# Substitutions in a nanobody designed against a Sphaerospermopsis plasmid stabilization system protein

The target is a plasmid stabilization system protein from Sphaerospermopsis.

Target sequence: MNIAWTPKSLRSFKRLIRKYPNLRPLIEQTLLQLAEDPFYPSLRTHKLKGELANVWSCSIDYNYRILFEFVENTEDQQEAILLLNLGTHDEVY

Starting nanobody binder, numbered sequentially along the chain: EVQLVESGGGLVQAGESLRLSCAASGSSFSFAAMGWYRQPPGKQREGVAAIFSNGNTEYAESVKGRFAISKANAKNTVYLQMNSLRPEDTAVYYCKVDSLSGDYWGQGTQVTVSS

The two are predicted to dock like this:
């Protein structure tokens, strides 16, 4: 699956790696795994409830999450993963 | 490593159009956004336009309605269509790529708009 970025998710990524440079390889590895198989067990992927019903969450590590949704890529009409936010549990919810 | 090849700059009269292009080498998975910055004579570099891998675009207020950014995903290429050019658009225009591995800049291309 292709990964697509929003302005918000790119800003969040840059903020995180500026503050915590060692997080970059973990984020890269998580995104590679998410693109290959979004339901790989270590990702602990789950769908959010309530106001965020179309939003999914996966784990980078104990403290950090990626929020995303599944979307159709407009060019090739293939399913893609749209990154909505990255950060701690409190920062992304 | 990402390499950027810019083209399309030049000298034009006010009111005319130019189209800039920038081809980026590298994995499309790693590209989060592509865009254009410019450095007017004697001024600091400023953002002009960006296109995110989700298709969203952002523009500097001074160019809204006149400039249009687009991309060709299969070629990792970004375009800047610059219409209704004004002398104040005179600058060196730089392509930029935001990626997971870092930020990359082109060498710049001169755009000169005479009155």
């Amino acid at each position: 699956m292709n990964i697509a970025w929003t302005p918000k998710s790119l800003r969040s990524f840059k903020r995180l790696i500026r503050k915590y440079p060692n997080l970059r390889p973990l984020i890269e590895q998580t995104l590679l795994q998410l693109a290959e198989d979004p339901f790989y067990p270590s990702l602990r992927t789950h769908k959010l409830k309530g106001e965020l019903a179309n939003v999914w969450s996966c784990s980078i590590d104990y403290n950090y999450r990626i929020l995303f949704e599944f979307v159709e890529n407009t060019e090739d009409q293939q399913e893609a993963i749209l990154l909505l936010n990255l950060g701690t549990h409190d920062e992304v919810y | 490593e990402v390499q950027l090849v810019e083209s399309g700059g030049g000298l034009v009269q006010a009111g005319e159009s130019l189209r800039l292009s920038c081809a980026a080498s590298g994995s499309s998975f790693s590209f989060a956004a592509m865009g254009w910055y410019r450095q007017p004579p004697g001024k600091q570099r400023e953002g002009v336009a960006a296109i995110f891998s989700n298709g969203n675009t952002e523009y500097a207020e001074s160019v809204k309605g006149r400039f249009a950014i687009s991309k060709a995903n299969a070629k990792n290429t970004v375009y800047l269509q610059m219409n209704s050019l004004r002398p104040e658009d005179t600058a060196v225009y730089y392509c930029k790529v935001d990626s997971l591995s870092g930020d990359y800049w082109g060498q710049g291309t001169q755009v000169t708009v005479s009155s």

All structures and changes in binding described here are computational predictions, unconfirmed by measurement.

## Phe52Tyr/Ser101Phe

The binder's Phe52, in CDR2, rests against Pro7 and Leu10 of a target helix, while its Ser101, in CDR3, only grazes the target's Arg24 and Glu28. The Phe52Tyr/Ser101Phe variant's predicted grip on the target is far looser than the starting design's. No reliable binding arrangement emerges, so its contacts are unknown. Either the added hydroxyl or the new ring could be responsible, and neither is kept.

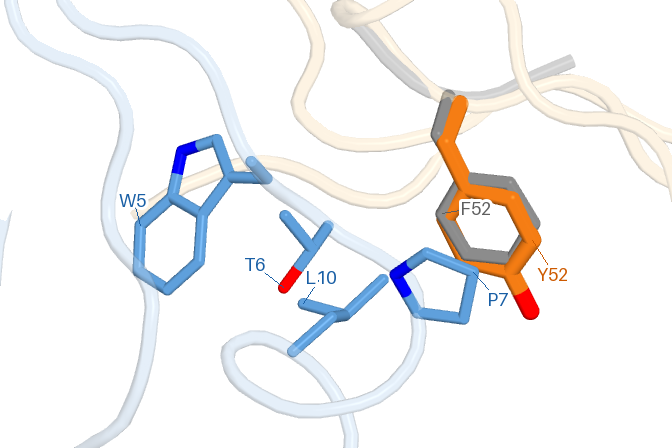
Phe52Tyr beside target Trp5, Thr6, Pro7 and Leu10, with the old side chain gray, the new one orange and target residues blue. Only one of the repeated predictions is pictured each time, with dashes for its possible hydrogen bonds; the text goes by what most predictions agree on, which may be fewer bonds.

## Ser101Tyr

Here only the binder's Ser101, at the fringe of target Arg24 and Glu28, changes. If Ser101Tyr were made, binding would probably be severely compromised. The complex cannot be modelled with confidence. A residue that makes little contact may still have little room, and an aromatic ring could crowd the target or distort CDR3. The serine stays.

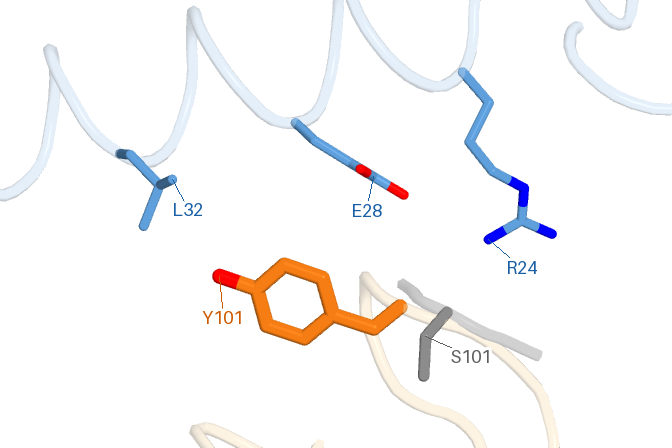
Ser101Tyr with target Arg24, Glu28 and Leu32.

## Phe52Leu

Leucine replaces the binder ring that lies on target Pro7 and Leu10. The prediction for Phe52Leu is that binding is sharply down, and the starting design remains the best so far. The variant finds no dependable placement. Hydrophobicity alone seems insufficient, perhaps because a branched side chain cannot reproduce the flat face that phenylalanine offers to proline.

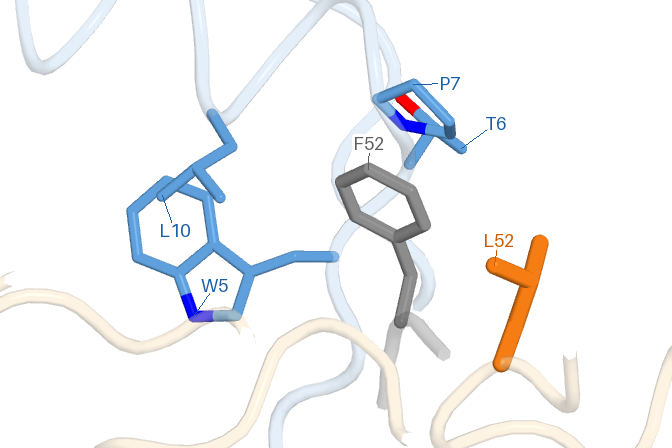
Phe52Leu with target Trp5, Thr6, Pro7 and Leu10.

## Phe52Val/Ser53Ala

This variant shrinks the same ring and removes the hydroxyl of the neighbouring binder residue, Ser53, which hydrogen-bonds to the backbone of target Trp5. Its modelled grip loosens greatly, and it is discarded. With no trustworthy structure, the loss cannot be apportioned between reduced packing and the missing hydroxyl.

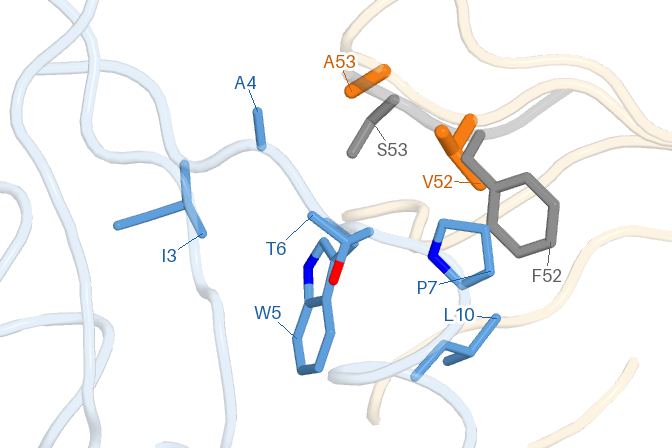
Phe52Val/Ser53Ala laid onto the earlier design's pose, with target Ile3, Ala4, Trp5, Thr6, Pro7 and Leu10.

## Phe52Ser

A small polar residue now takes the place of the binder's Phe52 over target Pro7 and Leu10. The Phe52Ser variant's predicted hold is much weaker than before. Its position on the target is uncertain, but serine would presumably leave this nonpolar patch uncovered. Phenylalanine is retained.

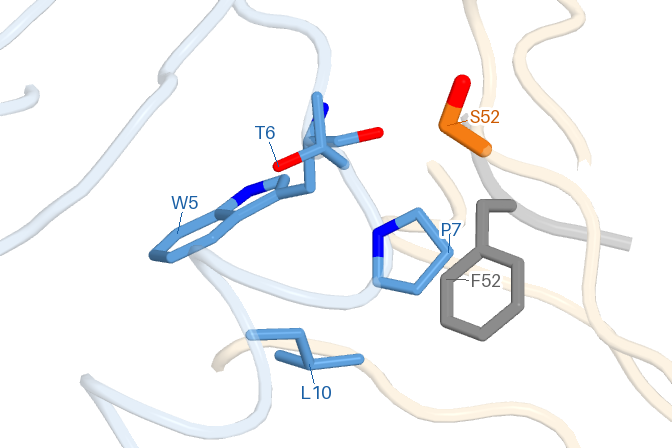
Phe52Ser with target Trp5, Thr6, Pro7 and Leu10.

## Ala33Leu

The binder's Ala33, in CDR1, just reaches target Leu10. With Ala33Leu, binding would probably be badly impaired, so the alanine stays. No convincing complex is obtained. The binder's Ala32, Phe52 and Asp98 already surround Leu10, and there may be no space for a larger side chain.

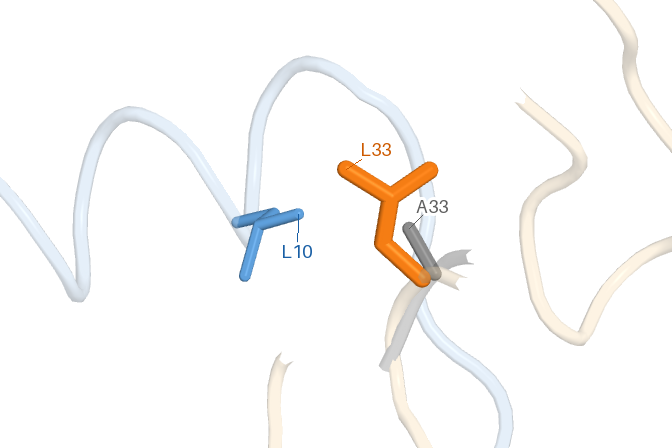
Ala33Leu with target Leu10.

## Ser53Asp

Aspartate replaces the binder serine that bonds to the target's Trp5 backbone. Predicted binding for Ser53Asp is far down, leaving the starting design in place. The model settles on no clear arrangement. One possible cause is the cost of stripping water from a carboxylate beside the target's strand.

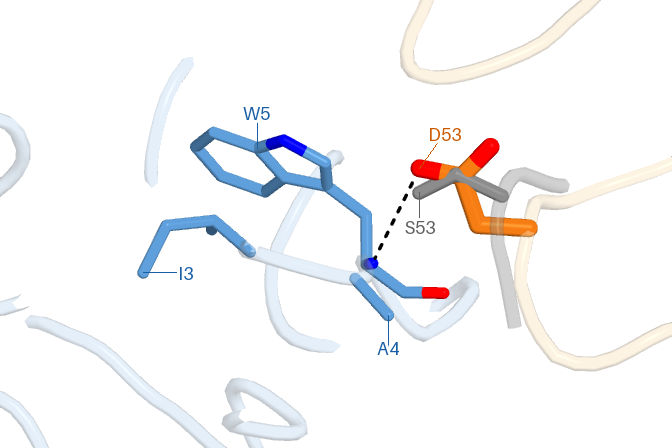
Ser53Asp with target Ile3, Ala4 and Trp5.

## Asp103Thr

The binder's Asp103, in CDR3, forms a salt bridge with target Lys14. The computed grip of the Asp103Thr variant slackens drastically, and the substitution is dropped. Although its contacts cannot be established, threonine cannot supply the lost charge. That charge may matter particularly because the binder's own Lys96 lies close to Lys14 and would repel it.

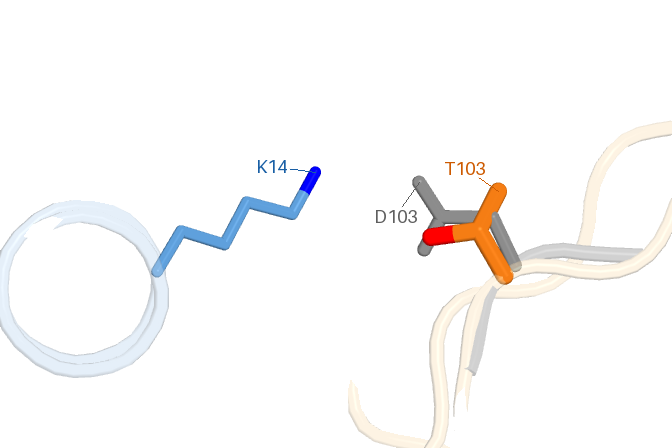
Asp103Thr with target Lys14.

## Phe29Met

In CDR1, the binder's Phe29 leans on target Ile3 and Leu32. The Phe29Met variant's predicted grip is tighter than before, and it becomes the best design so far. Met29 makes no persistent contact with the target, and a hydrogen bond between the binder's framework Asn73 and target Glu75 also disappears. These losses do not explain the gain, though they suggest that this edge of the interface is dispensable.

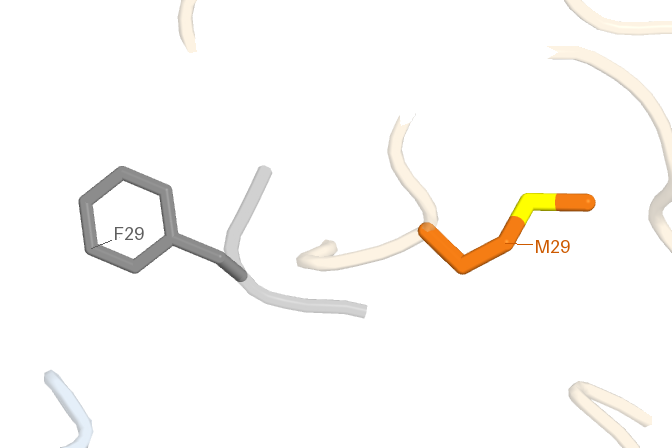
Phe29Met, with the old binder laid onto the new pose and no target residue near enough to be drawn.

## Asp98Gly/Leu100Ile

Both substitutions fall in the binder's CDR3. Asp98 touches target Leu10 and forms a salt bridge with Lys14. Leu100 nestles among target Trp5, Phe13, Glu28 and Leu31, and its backbone hydrogen-bonds to Arg24. If Asp98Gly/Leu100Ile were added, binding would probably suffer greatly, so Phe29Met alone is carried forward. No credible complex results. Glycine removes a charge and may loosen the loop, but this variant cannot separate those effects from the isoleucine's.

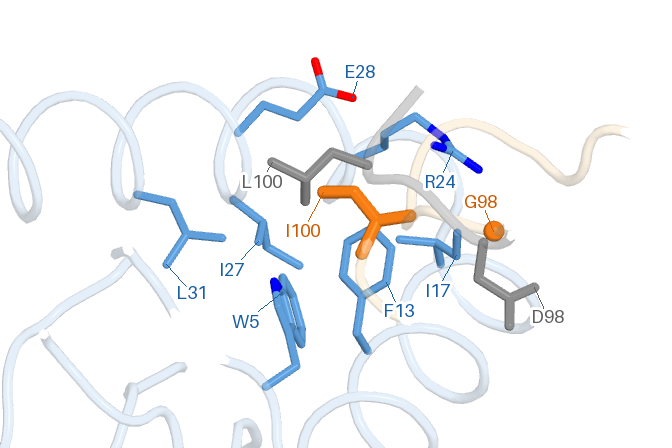
Asp98Gly/Leu100Ile laid onto the earlier design's pose, with target Trp5, Phe13, Ile17, Arg24, Ile27, Glu28 and Leu31.

## Asn54Ser

The binder's Asn54, in CDR2, makes a backbone-to-backbone hydrogen bond with target Trp5 and lies against Trp5, Thr6 and Leu82. For Asn54Ser, predicted binding is up, making Phe29Met/Asn54Ser the best design so far. Ser54 keeps the backbone pairing and the Thr6 contact, gives up the other packing, and adds a side-chain hydrogen bond to the Trp5 backbone. The short hydroxyl side chain appears better placed than the amide to satisfy the exposed edge of this strand.

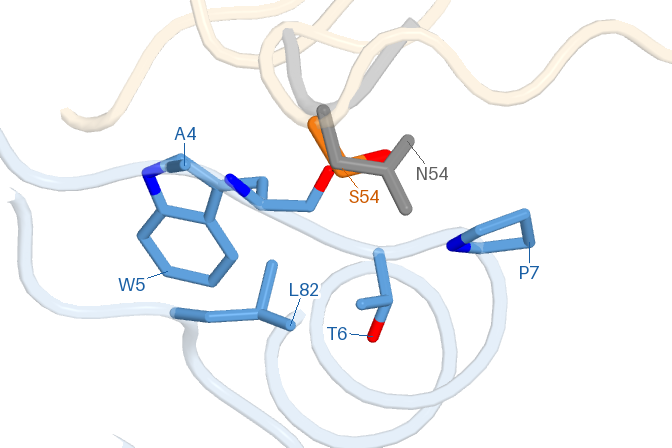
Asn54Ser with target Ala4, Trp5, Thr6, Pro7 and Leu82.

## Ser53Asp, revisited

The binder's Ser53, bonded to the target's Trp5 backbone, is again replaced by aspartate, now alongside Met29 and Ser54. The variant's modelled grip is much looser than that of the best design so far, and it is set aside. This time contacts can be read: Asp53 still bonds to the Trp5 backbone and also presses against target Ala4 and Trp5. They do not account for the decline, which may reflect partial burial of a charge with no positive partner.

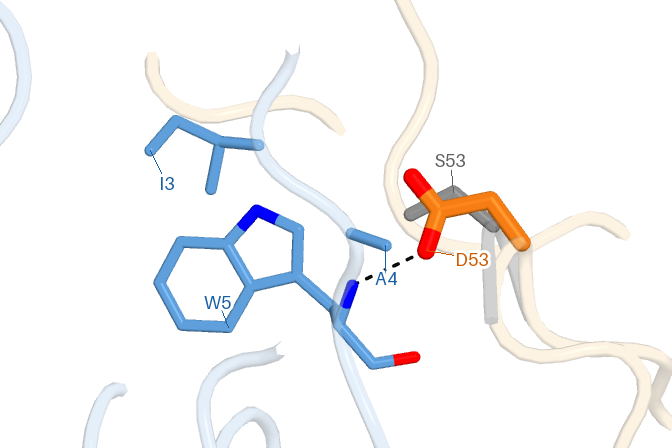
Ser53Asp with target Ile3, Ala4 and Trp5.

## Asp98Lys

This substitution reverses the charge of the binder residue that touches target Leu10 and pairs with Lys14. With Asp98Lys, binding would probably be heavily compromised, and the aspartate is kept. The variant cannot be placed reliably. A lysine here would plausibly exchange attraction for repulsion, in a region that already holds target Lys14 and binder Lys96.

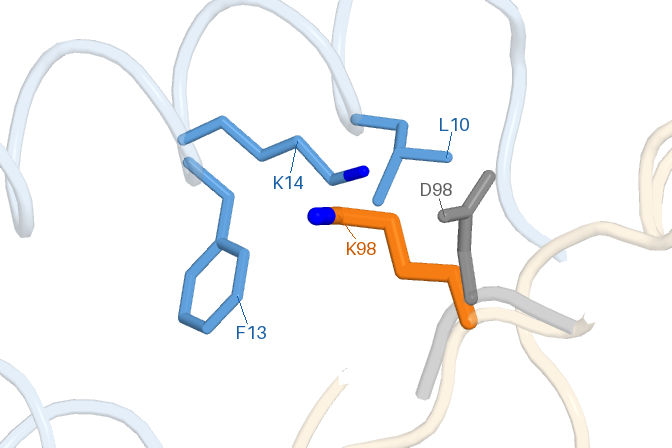
Asp98Lys laid onto the earlier design's pose, with target Leu10, Phe13 and Lys14.

## Phe52Met/Asp103Trp

In the best design so far, the binder's Phe52 covers target Thr6, Pro7 and Leu10, and its Asp103 pairs with Lys14. Predicted binding for Phe52Met/Asp103Trp falls steeply, and neither substitution is adopted. The bound structure is unresolved. Earlier single substitutions showed each position to be sensitive, so losing either the ring or the charge might suffice.

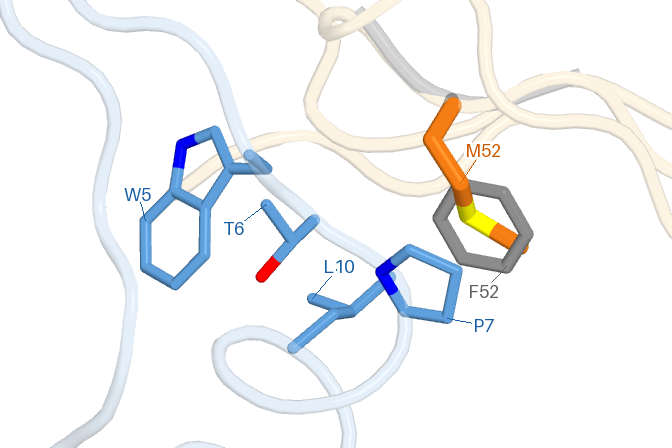
Phe52Met laid onto the earlier design's pose, with target Trp5, Thr6, Pro7 and Leu10.

## Ser53Gly/Asn56Arg

Within the binder's CDR2, Ser53 bonds to the target's Trp5 backbone and Asn56 rests on Pro7. The expected grip of the Ser53Gly/Asn56Arg variant weakens greatly, so the best design so far is unchanged. No firm placement is found. Glycine forfeits the hydroxyl, while arginine brings bulk and positive charge toward a helix bearing Arg11 and Lys14, and either could be at fault.

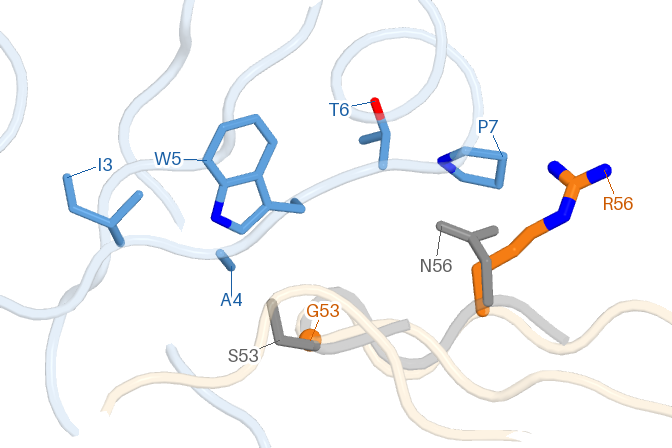
Ser53Gly/Asn56Arg with target Ile3, Ala4, Trp5, Thr6 and Pro7.

## Ser53Thr/Leu100Ile

These substitutions alter the binder's Ser53, bonded to the target's Trp5 backbone, and its Leu100, seated among target Trp5, Phe13, Glu28 and Leu31. The Ser53Thr/Leu100Ile variant's predicted grip is tighter than before, and both are kept. Thr53 preserves the hydrogen bond. Ile100 loses contact with Leu31 but retains the other packing and the backbone bond to target Arg24.

Both new residues branch at the β-carbon and might steady their loops, but the contacts reveal no gain, and neither can be credited alone. The tolerance of isoleucine here does suggest that glycine was the main liability in Asp98Gly/Leu100Ile.

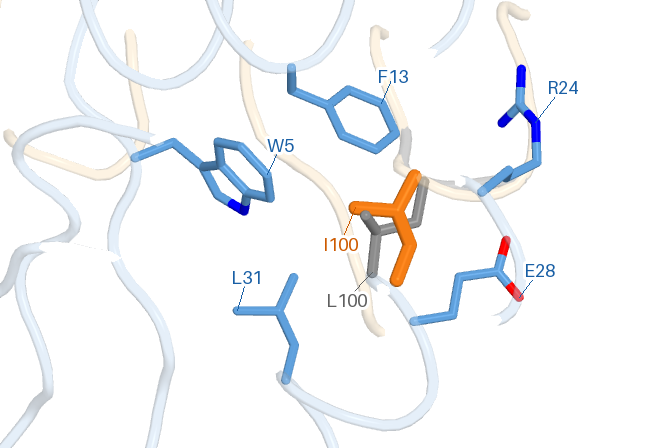
Leu100Ile with target Trp5, Phe13, Arg24, Glu28 and Leu31.

## The resulting design

The best design overall carries Phe29Met/Ser53Thr/Asn54Ser/Leu100Ile. It is predicted to bind far better than the starting nanobody, with a confidently modelled interface.

Final sequence: EVQLVESGGGLVQAGESLRLSCAASGSSMSFAAMGWYRQPPGKQREGVAAIFTSGNTEYAESVKGRFAISKANAKNTVYLQMNSLRPEDTAVYYCKVDSISGDYWGQGTQVTVSS

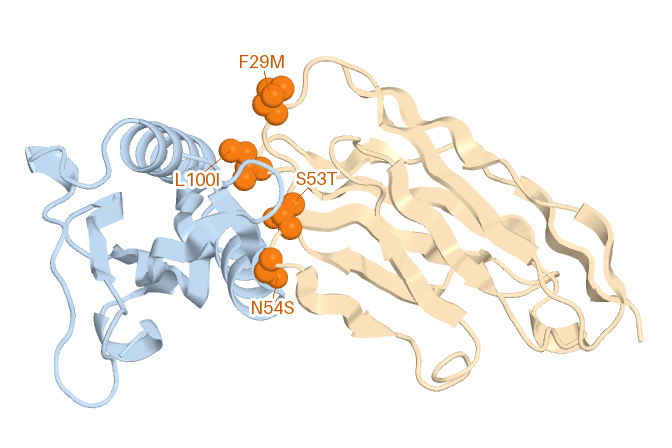
The whole final complex, with the target pale blue, the binder pale orange and side chains that differ from the start as orange spheres.

## What the target wants from a binder

Along the target's strand, the predictions favor small, neutral hydroxyl side chains that bond to the Trp5 backbone, as the binder's Thr53 and Ser54 do. Over target Pro7 and Leu10, they favor phenylalanine at binder position 52, where every variant carrying a replacement fared much worse. Binder position 100 suits a branched hydrophobic residue against target Trp5 and Phe13, with its backbone bonded to Arg24.

Target Lys14 appears to need negative charge, supplied by the binder's Asp98 and Asp103. In the final model, the binder's Glu58 also pairs with target Arg11 and its Ala32 packs against Trp5 and Leu10, though neither was varied.

The predictions argue against aspartate at binder position 53, loss of the acids facing Lys14, and added bulk at positions 33 and 101. Phenylalanine at position 29 appears unnecessary. Overall, they favor modest changes that preserve the central packing, backbone bonds and charge pairing.